Interviewer: An arginine on a target loop, with several binder side chains gathered around it, stands out at this site. The protein is an RNase A-like domain-containing protein from Bacillus, possibly just one domain of it.

The target sequence is: VPGGGLGAHEARGGHLLERHVGKTDEELLQRLESDTRITGASTFTDRATAENIANNVLNNPRNQELIQNWLNNSRNNRPLALPYSGNEIIGRGIQRGSTTIEEMTNAKIILKKDANGKFILTGYPN

The starting design, a 74-residue minibinder, is: MIDFSGLSDAEVRRFRRLAREVRRQAGSRSRKARRDAVDRLAFFLIEQNLDVLEQVFGERRADRYANYYLNNQR

How do they meet?

Designer: All structures and outcomes here are computed predictions, and none comes from an assay. That arginine is the target's Arg37, and the binder's second helix lies against it. Acidic residues on the third and fourth helices pair with target Arg78, while the binder's tail reaches target His20 and Thr122. Each trial makes swaps in the baseline, meaning the best design so far.

Interviewer: What happens with D36S, in the second helix?

Designer: It ranks worse, so the starting design stays. Binder Asp36 rests against target Arg37, and with serine the model cannot place the binder reliably. An acid may help beside that positive charge.

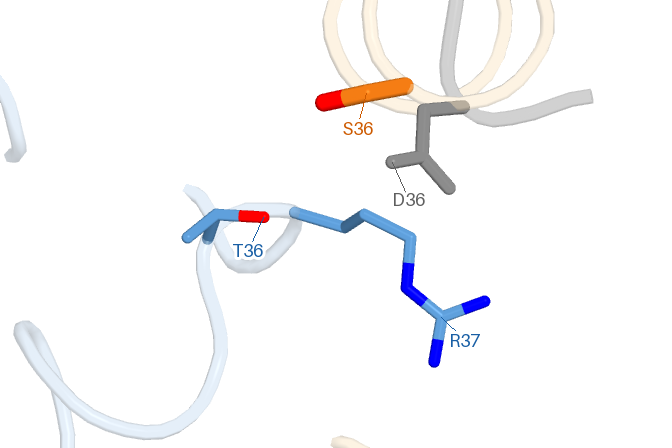
The D36S swap near target Thr36 and Arg37, with the old side chain in gray, the new one in orange and target residues in blue. Dashes in these pictures mark polar contacts in a single prediction; the description keeps to bonds found in a majority of the models.

Interviewer: And L50S in the third helix, with L70A in the fourth?

Designer: The pair is superior by the score and becomes the baseline. Binder Leu50 leans on target Arg78, whereas serine finds no lasting partner. Binder Leu70 touches target Pro79 and Ile110 and hydrogen-bonds through its backbone to His15; alanine sits against target Lys112 instead. The binder shifts, bringing its Arg40 onto target Thr39 and its Ile46 onto target Pro79. Smaller side chains may permit this reseating, but neither swap can be credited alone.

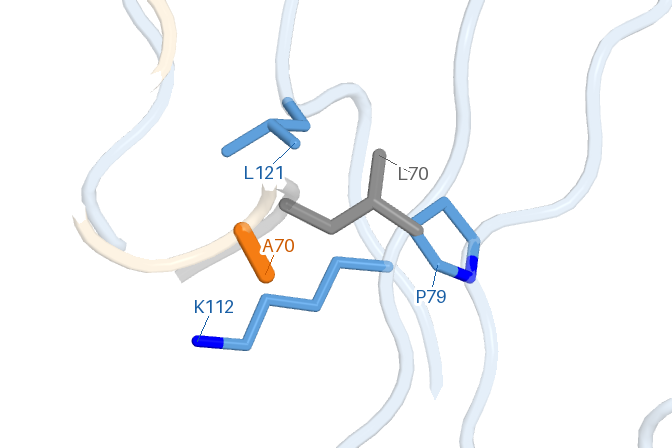
L70A near target Pro79, Lys112 and Leu121, with the old binder laid onto the new pose.

Interviewer: How about E11K in the first helix and R40N in the second?

Designer: That trial ranks far worse, and both are dropped. Binder Glu11 only grazes target Lys108, but binder Arg40 hydrogen-bonds to the target's Thr36 backbone and lies against its Arg37, Thr39 and Arg96. No dependable arrangement emerges afterward. Asparagine may be too short for that role, though the charge reversal could also matter.

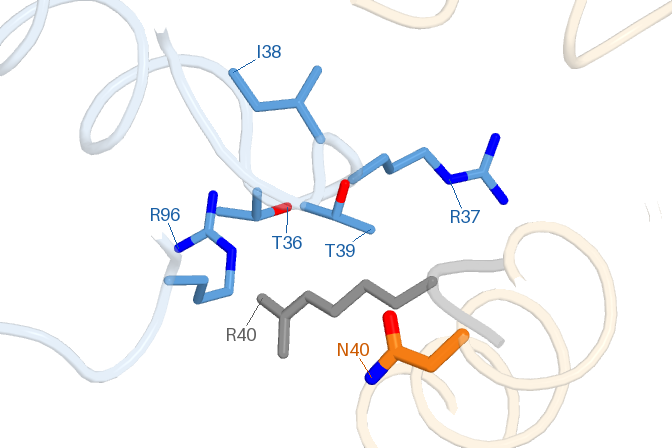
R40N among target Thr36, Arg37, Thr39 and Arg96.

Interviewer: What of R40F, Y69W and R74D together?

Designer: They are computed to be strongly unfavorable and are not kept. Besides replacing binder Arg40, they enlarge Tyr69, which nestles from the fourth helix against target Pro79, Ile110 and Leu121, and reverse the charge of the tail's Arg74, whose backbone bonds to target Arg31. The resulting placement is too uncertain to show new contacts or assign blame.

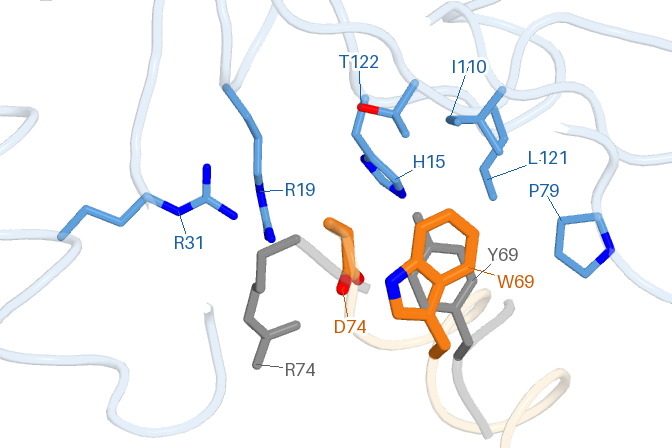
R74D and Y69W with target residues including Arg31, Pro79, Ile110 and Leu121.

Interviewer: And E11Q with D63L?

Designer: This is inferior by the score, so the baseline holds. Binder Asp63, on the fourth helix, forms a salt bridge, a pairing of opposite charges, with target Arg78. Neither new residue keeps a consistent contact. Losing the bridge is a plausible cost, even though binder Ser50 and Leu53 now reach that arginine.

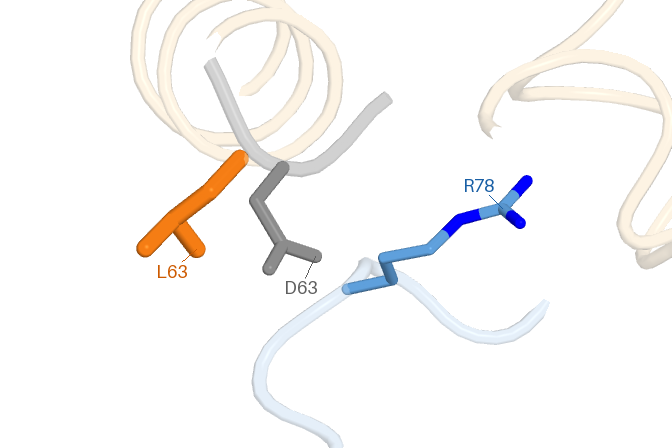
D63L beside target Arg78.

Interviewer: What does Q73P do in the tail?

Designer: It ranks far better and is carried forward. Binder Gln73 touches target Thr122 and makes a backbone hydrogen bond to target Arg19. Proline keeps both, settles against target His15 and Leu121, and adds a backbone bond to target Arg31. Binder Arg74 also gains a hydrogen bond to target Thr39. Proline's ring restricts the backbone, so it probably steadies the tail while supplying a compact nonpolar surface.

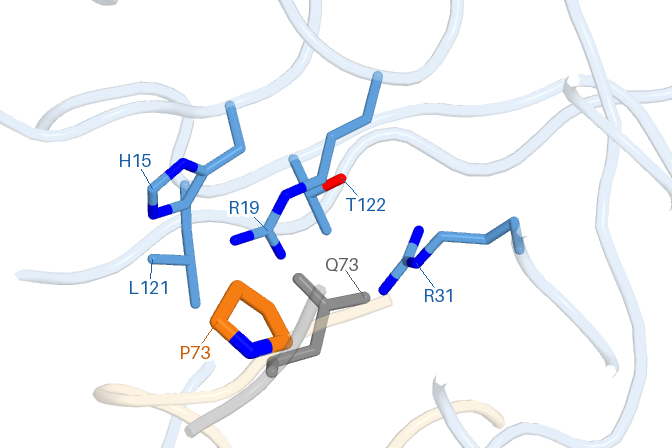
Q73P among target His15, Arg19, Arg31, Leu121 and Thr122.

Interviewer: How do Q48I and R74Y fare?

Designer: The design is far less likely to bind, by the model, and is set aside. Binder Gln48, on the second helix, hydrogen-bonds to target Lys108, which isoleucine merely brushes. Binder Arg74 bonds to target His20, Thr39, Gly40 and Thr122 and lies along Ile38 and Tyr124; tyrosine manages only a backbone bond to target Arg19. Both swaps remove polar contacts, so either could contribute.

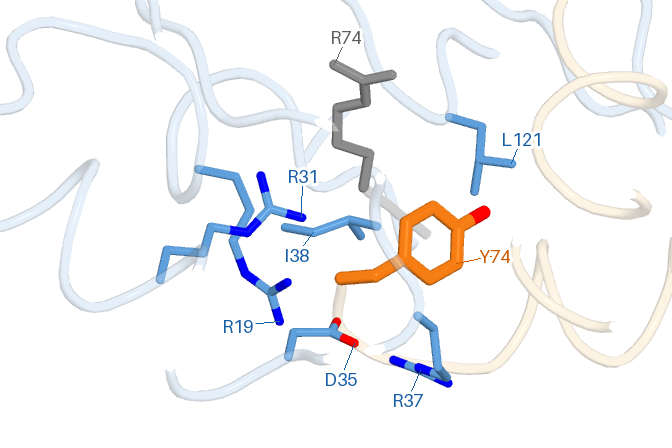
R74Y near target Arg19, Arg31, Arg37 and Ile38, with the old binder laid onto the new pose.

Interviewer: What about R40Q alone?

Designer: It ranks about the same, and arginine stays. Glutamine preserves the bond to the target's Thr36 backbone and the contacts with its Arg37 and Thr39, while no longer meeting the positive target Arg96. A long hydrogen-bond donor apparently suffices, without a charge.

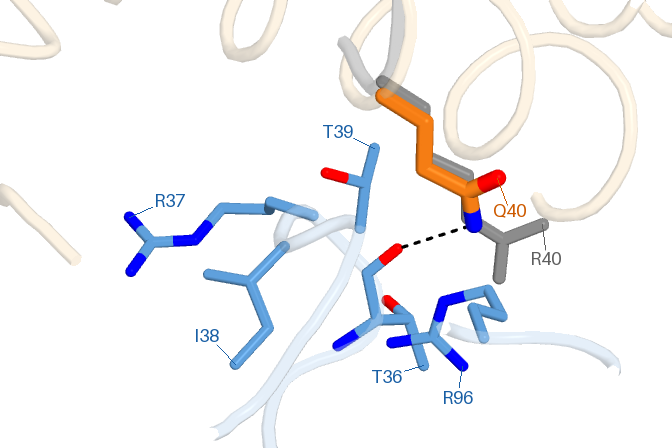
R40Q among target Thr36, Arg37, Thr39 and Arg96.

Interviewer: And E47F, E59K and N72F?

Designer: They are far inferior by the score, and none is retained. Binder Glu47, on the second helix, hydrogen-bonds to target Tyr124 and, through its backbone, to target Lys108. Binder Glu59 and Asn72 only skim target Arg78 and Arg37, respectively. The variant has no trustworthy docking position. Phenylalanine cannot make glutamate's side-chain bond, which is one possible cause.

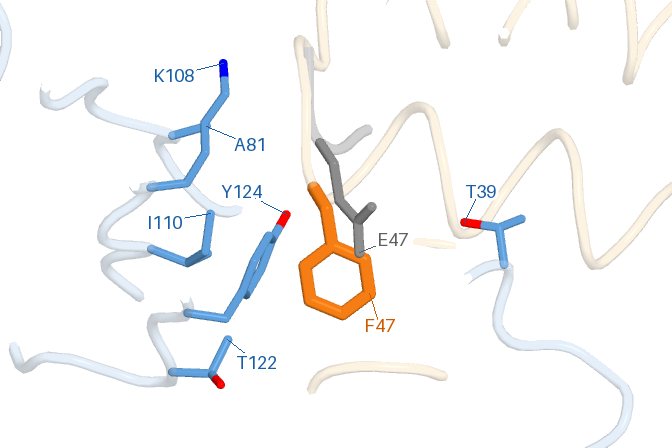
E47F near target Thr39, Lys108, Ile110 and Tyr124.

Interviewer: What comes of Q48N?

Designer: It is computed to be roughly neutral, leaving the baseline unchanged. The shorter amide still hydrogen-bonds to target Lys108, so either length seems to serve.

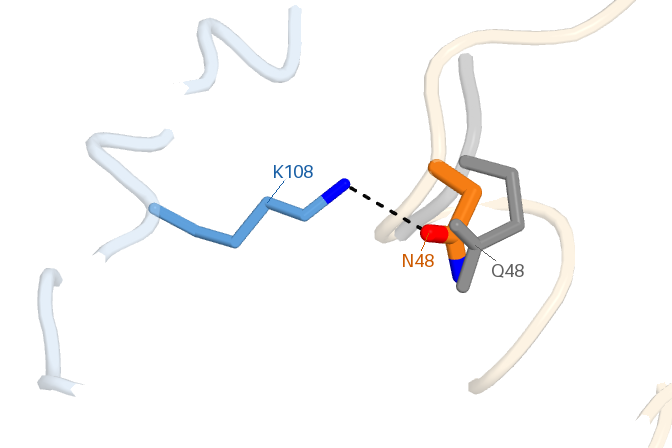
Q48N beside target Lys108.

Interviewer: And K32I, in the second helix?

Designer: The ranking hardly moves, and lysine stays. Binder Lys32 hydrogen-bonds to target Thr36, while isoleucine has no regular partner. That bond may be dispensable, or offset by gains such as a salt bridge from binder Asp39 to target Arg37.

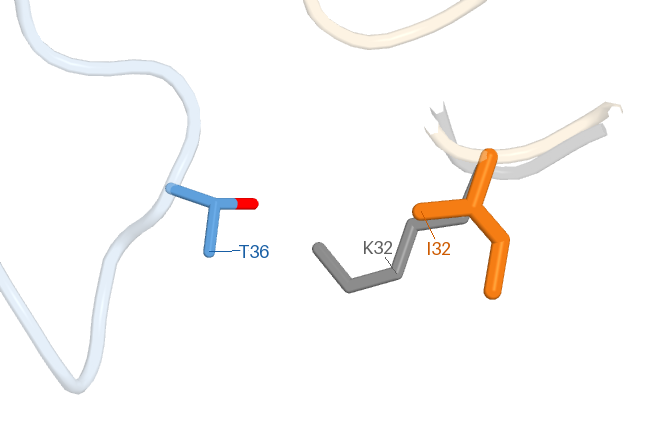
K32I beside target Thr36.

Interviewer: How does R40D compare?

Designer: It ranks far worse and is discarded. Aspartate holds none of arginine's contacts, and binder Lys32 and Asp36 lose their bonds to target Thr36 too. An acid might look attractive near target Arg37 and Arg96, but this short side chain cannot donate a hydrogen bond to a backbone carbonyl. Given glutamine's result, reach and donation probably matter more than opposite charge.

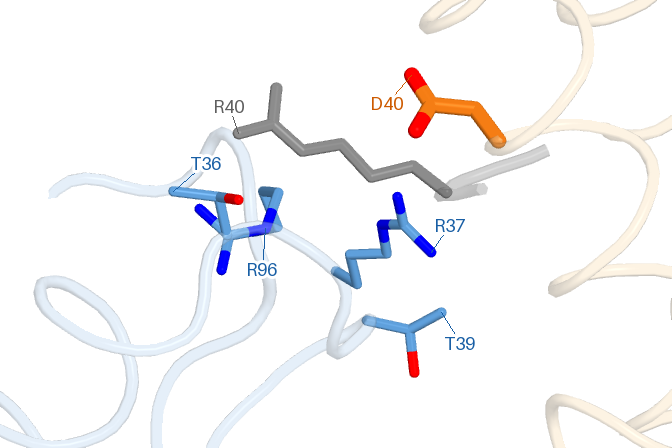
R40D among target Thr36, Arg37, Thr39 and Arg96.

Interviewer: What about D63E?

Designer: It is about level by the score, so aspartate remains. Both acids form the salt bridge with target Arg78, suggesting some tolerance for length.

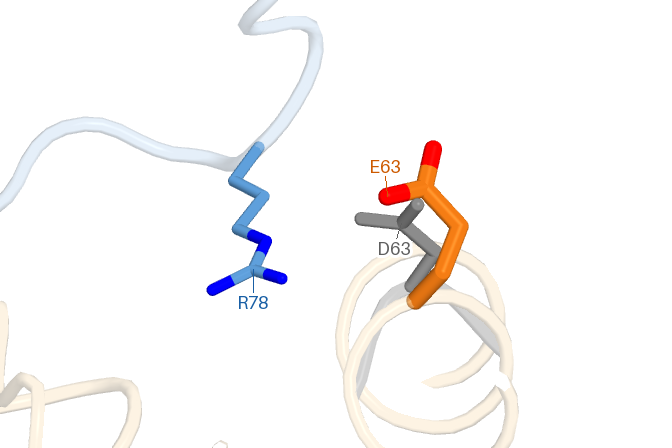
D63E beside target Arg78.

Interviewer: And R40K, E54L and N72D together?

Designer: The combination is computed to be strongly unfavorable, and the baseline stands. Binder Lys40 still touches target Arg37 but lacks the bond to target Thr36. On the third helix, Leu54 replaces a salt bridge to target Arg78 with simple packing. Binder Asp72 gains bridges to target Arg19 and Arg37, yet binder Pro73 loses contact with target Thr122, and binder Arg74 its bond to target Thr39. The new charge pairs apparently cannot cover the losses.

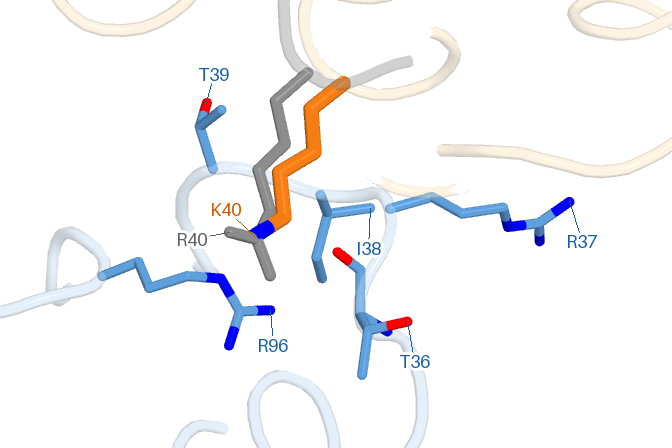
R40K among target Thr36, Arg37, Thr39 and Arg96.

Interviewer: What happens with E47L, D63H and A70F?

Designer: By the model, binding is far less likely, so these are left behind. Binder Leu47 trades hydrogen bonds to target Lys108 and Tyr124 for packing against Pro79, Ala81 and Ile110. Binder His63 loses the bridge to target Arg78. Binder Phe70 spreads beyond target Lys112 onto Asn77, Arg78, Pro79 and Leu121. Added nonpolar contact seems a poor substitute for the polar links, though no swap is isolated.

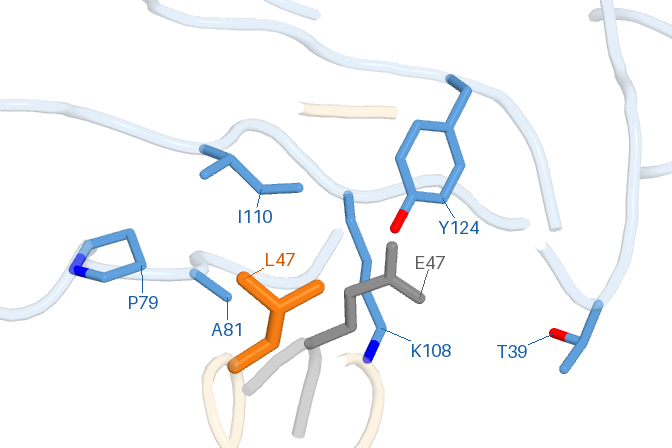
E47L near target Pro79, Ala81, Lys108, Ile110 and Tyr124.

Interviewer: How about D39F, Q48N and N49S?

Designer: This trial ranks better and becomes the baseline. Binder Phe39, on the second helix, lies against target Arg37 as aspartate does, and Asn48 keeps the bond to target Lys108. In the following loop, Ser49 gives up asparagine's contact with target Ala81. Elsewhere, binder Phe43 meets target Ile38 and binder Ser50 bonds to target Arg78. Aromatic rings can sit well against arginine, and Q48N alone is about neutral, but the gain belongs to the set.

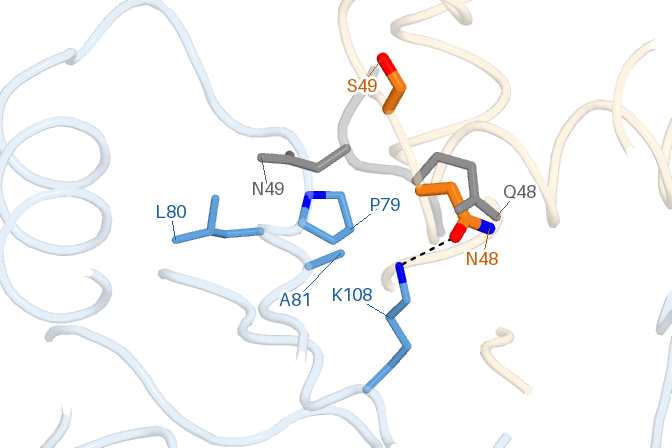
N49S and Q48N near target Pro79, Leu80, Ala81 and Lys108.

Interviewer: And E59R, in the fourth helix?

Designer: It essentially ties the baseline and is not adopted. Glutamate only skirts target Arg78, and arginine does little more with target Arg75 and Arg78. The position is probably too peripheral for its charge to matter much.

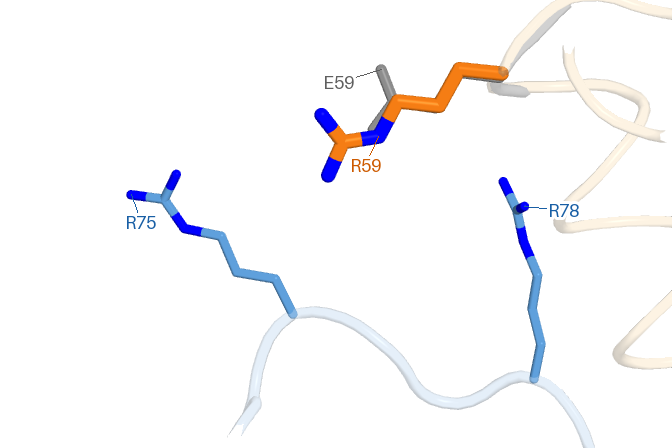
E59R near target Arg75 and Arg78.

Interviewer: What do N48Q and P73Q do?

Designer: They are far inferior by the score, so neither is kept. Binder Gln48 still bonds to target Lys108. Binder Gln73 engages only target His15, giving up proline's contacts with target Leu121, Thr122, Arg19 and Arg37, and binder Arg74 loses its backbone bond to target His20. The earlier single swaps at both positions point to the loss of proline as the likely cause.

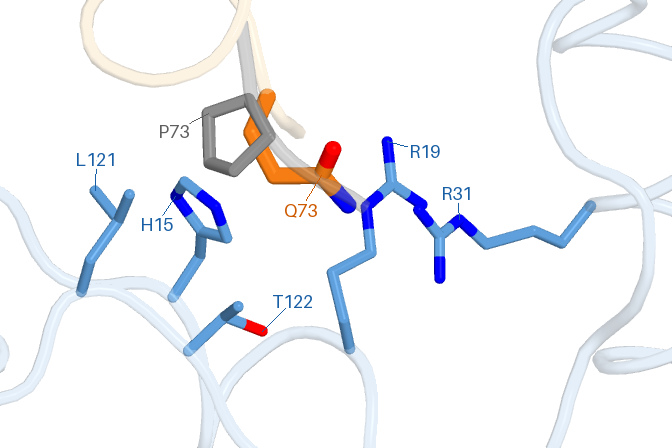
P73Q among target His15, Arg19, Arg31, Leu121 and Thr122.

Interviewer: Which design is best overall?

Designer: The one carrying D39F, Q48N, N49S, L50S, L70A and Q73P. It ranks far better than the start, and its interface is predicted with confidence.

Its sequence is: MIDFSGLSDAEVRRFRRLAREVRRQAGSRSRKARRDAVFRLAFFLIENSSDVLEQVFGERRADRYANYYANNPR

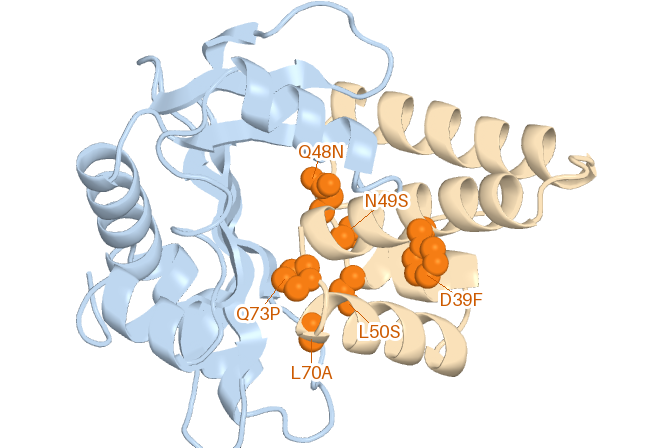
The whole final complex, with the target in pale blue, the binder in pale orange and side chains that differ from the start as orange spheres.

Interviewer: What does this target want from a binder?

Designer: The predictions most clearly favor proline at binder position 73, against target His15, Leu121 and Thr122, and a long hydrogen-bond donor at 40, arginine or glutamine, reaching the target's Thr36 backbone. Either amide serves at 48 for target Lys108, and either acid at 63 for target Arg78.

Less certainly, because the evidence comes from combined swaps, they favor keeping binder Arg74 for the target's Thr39 and Gly40, binder Glu47 for target Tyr124, and binder Glu54 for target Arg78. The same caution applies to small residues at 50 and 70 and phenylalanine at 39. Binder positions 32 and 59 appear tolerant.

The predictions disfavor aspartate at 40, serine at 36 in the starting design, and combinations that exchange hydrogen bonds or salt bridges for nonpolar bulk. Although the site is rich in positive charge, they favor acids at particular positions, with room left for hydrogen-bond donors and a closely fitting tail.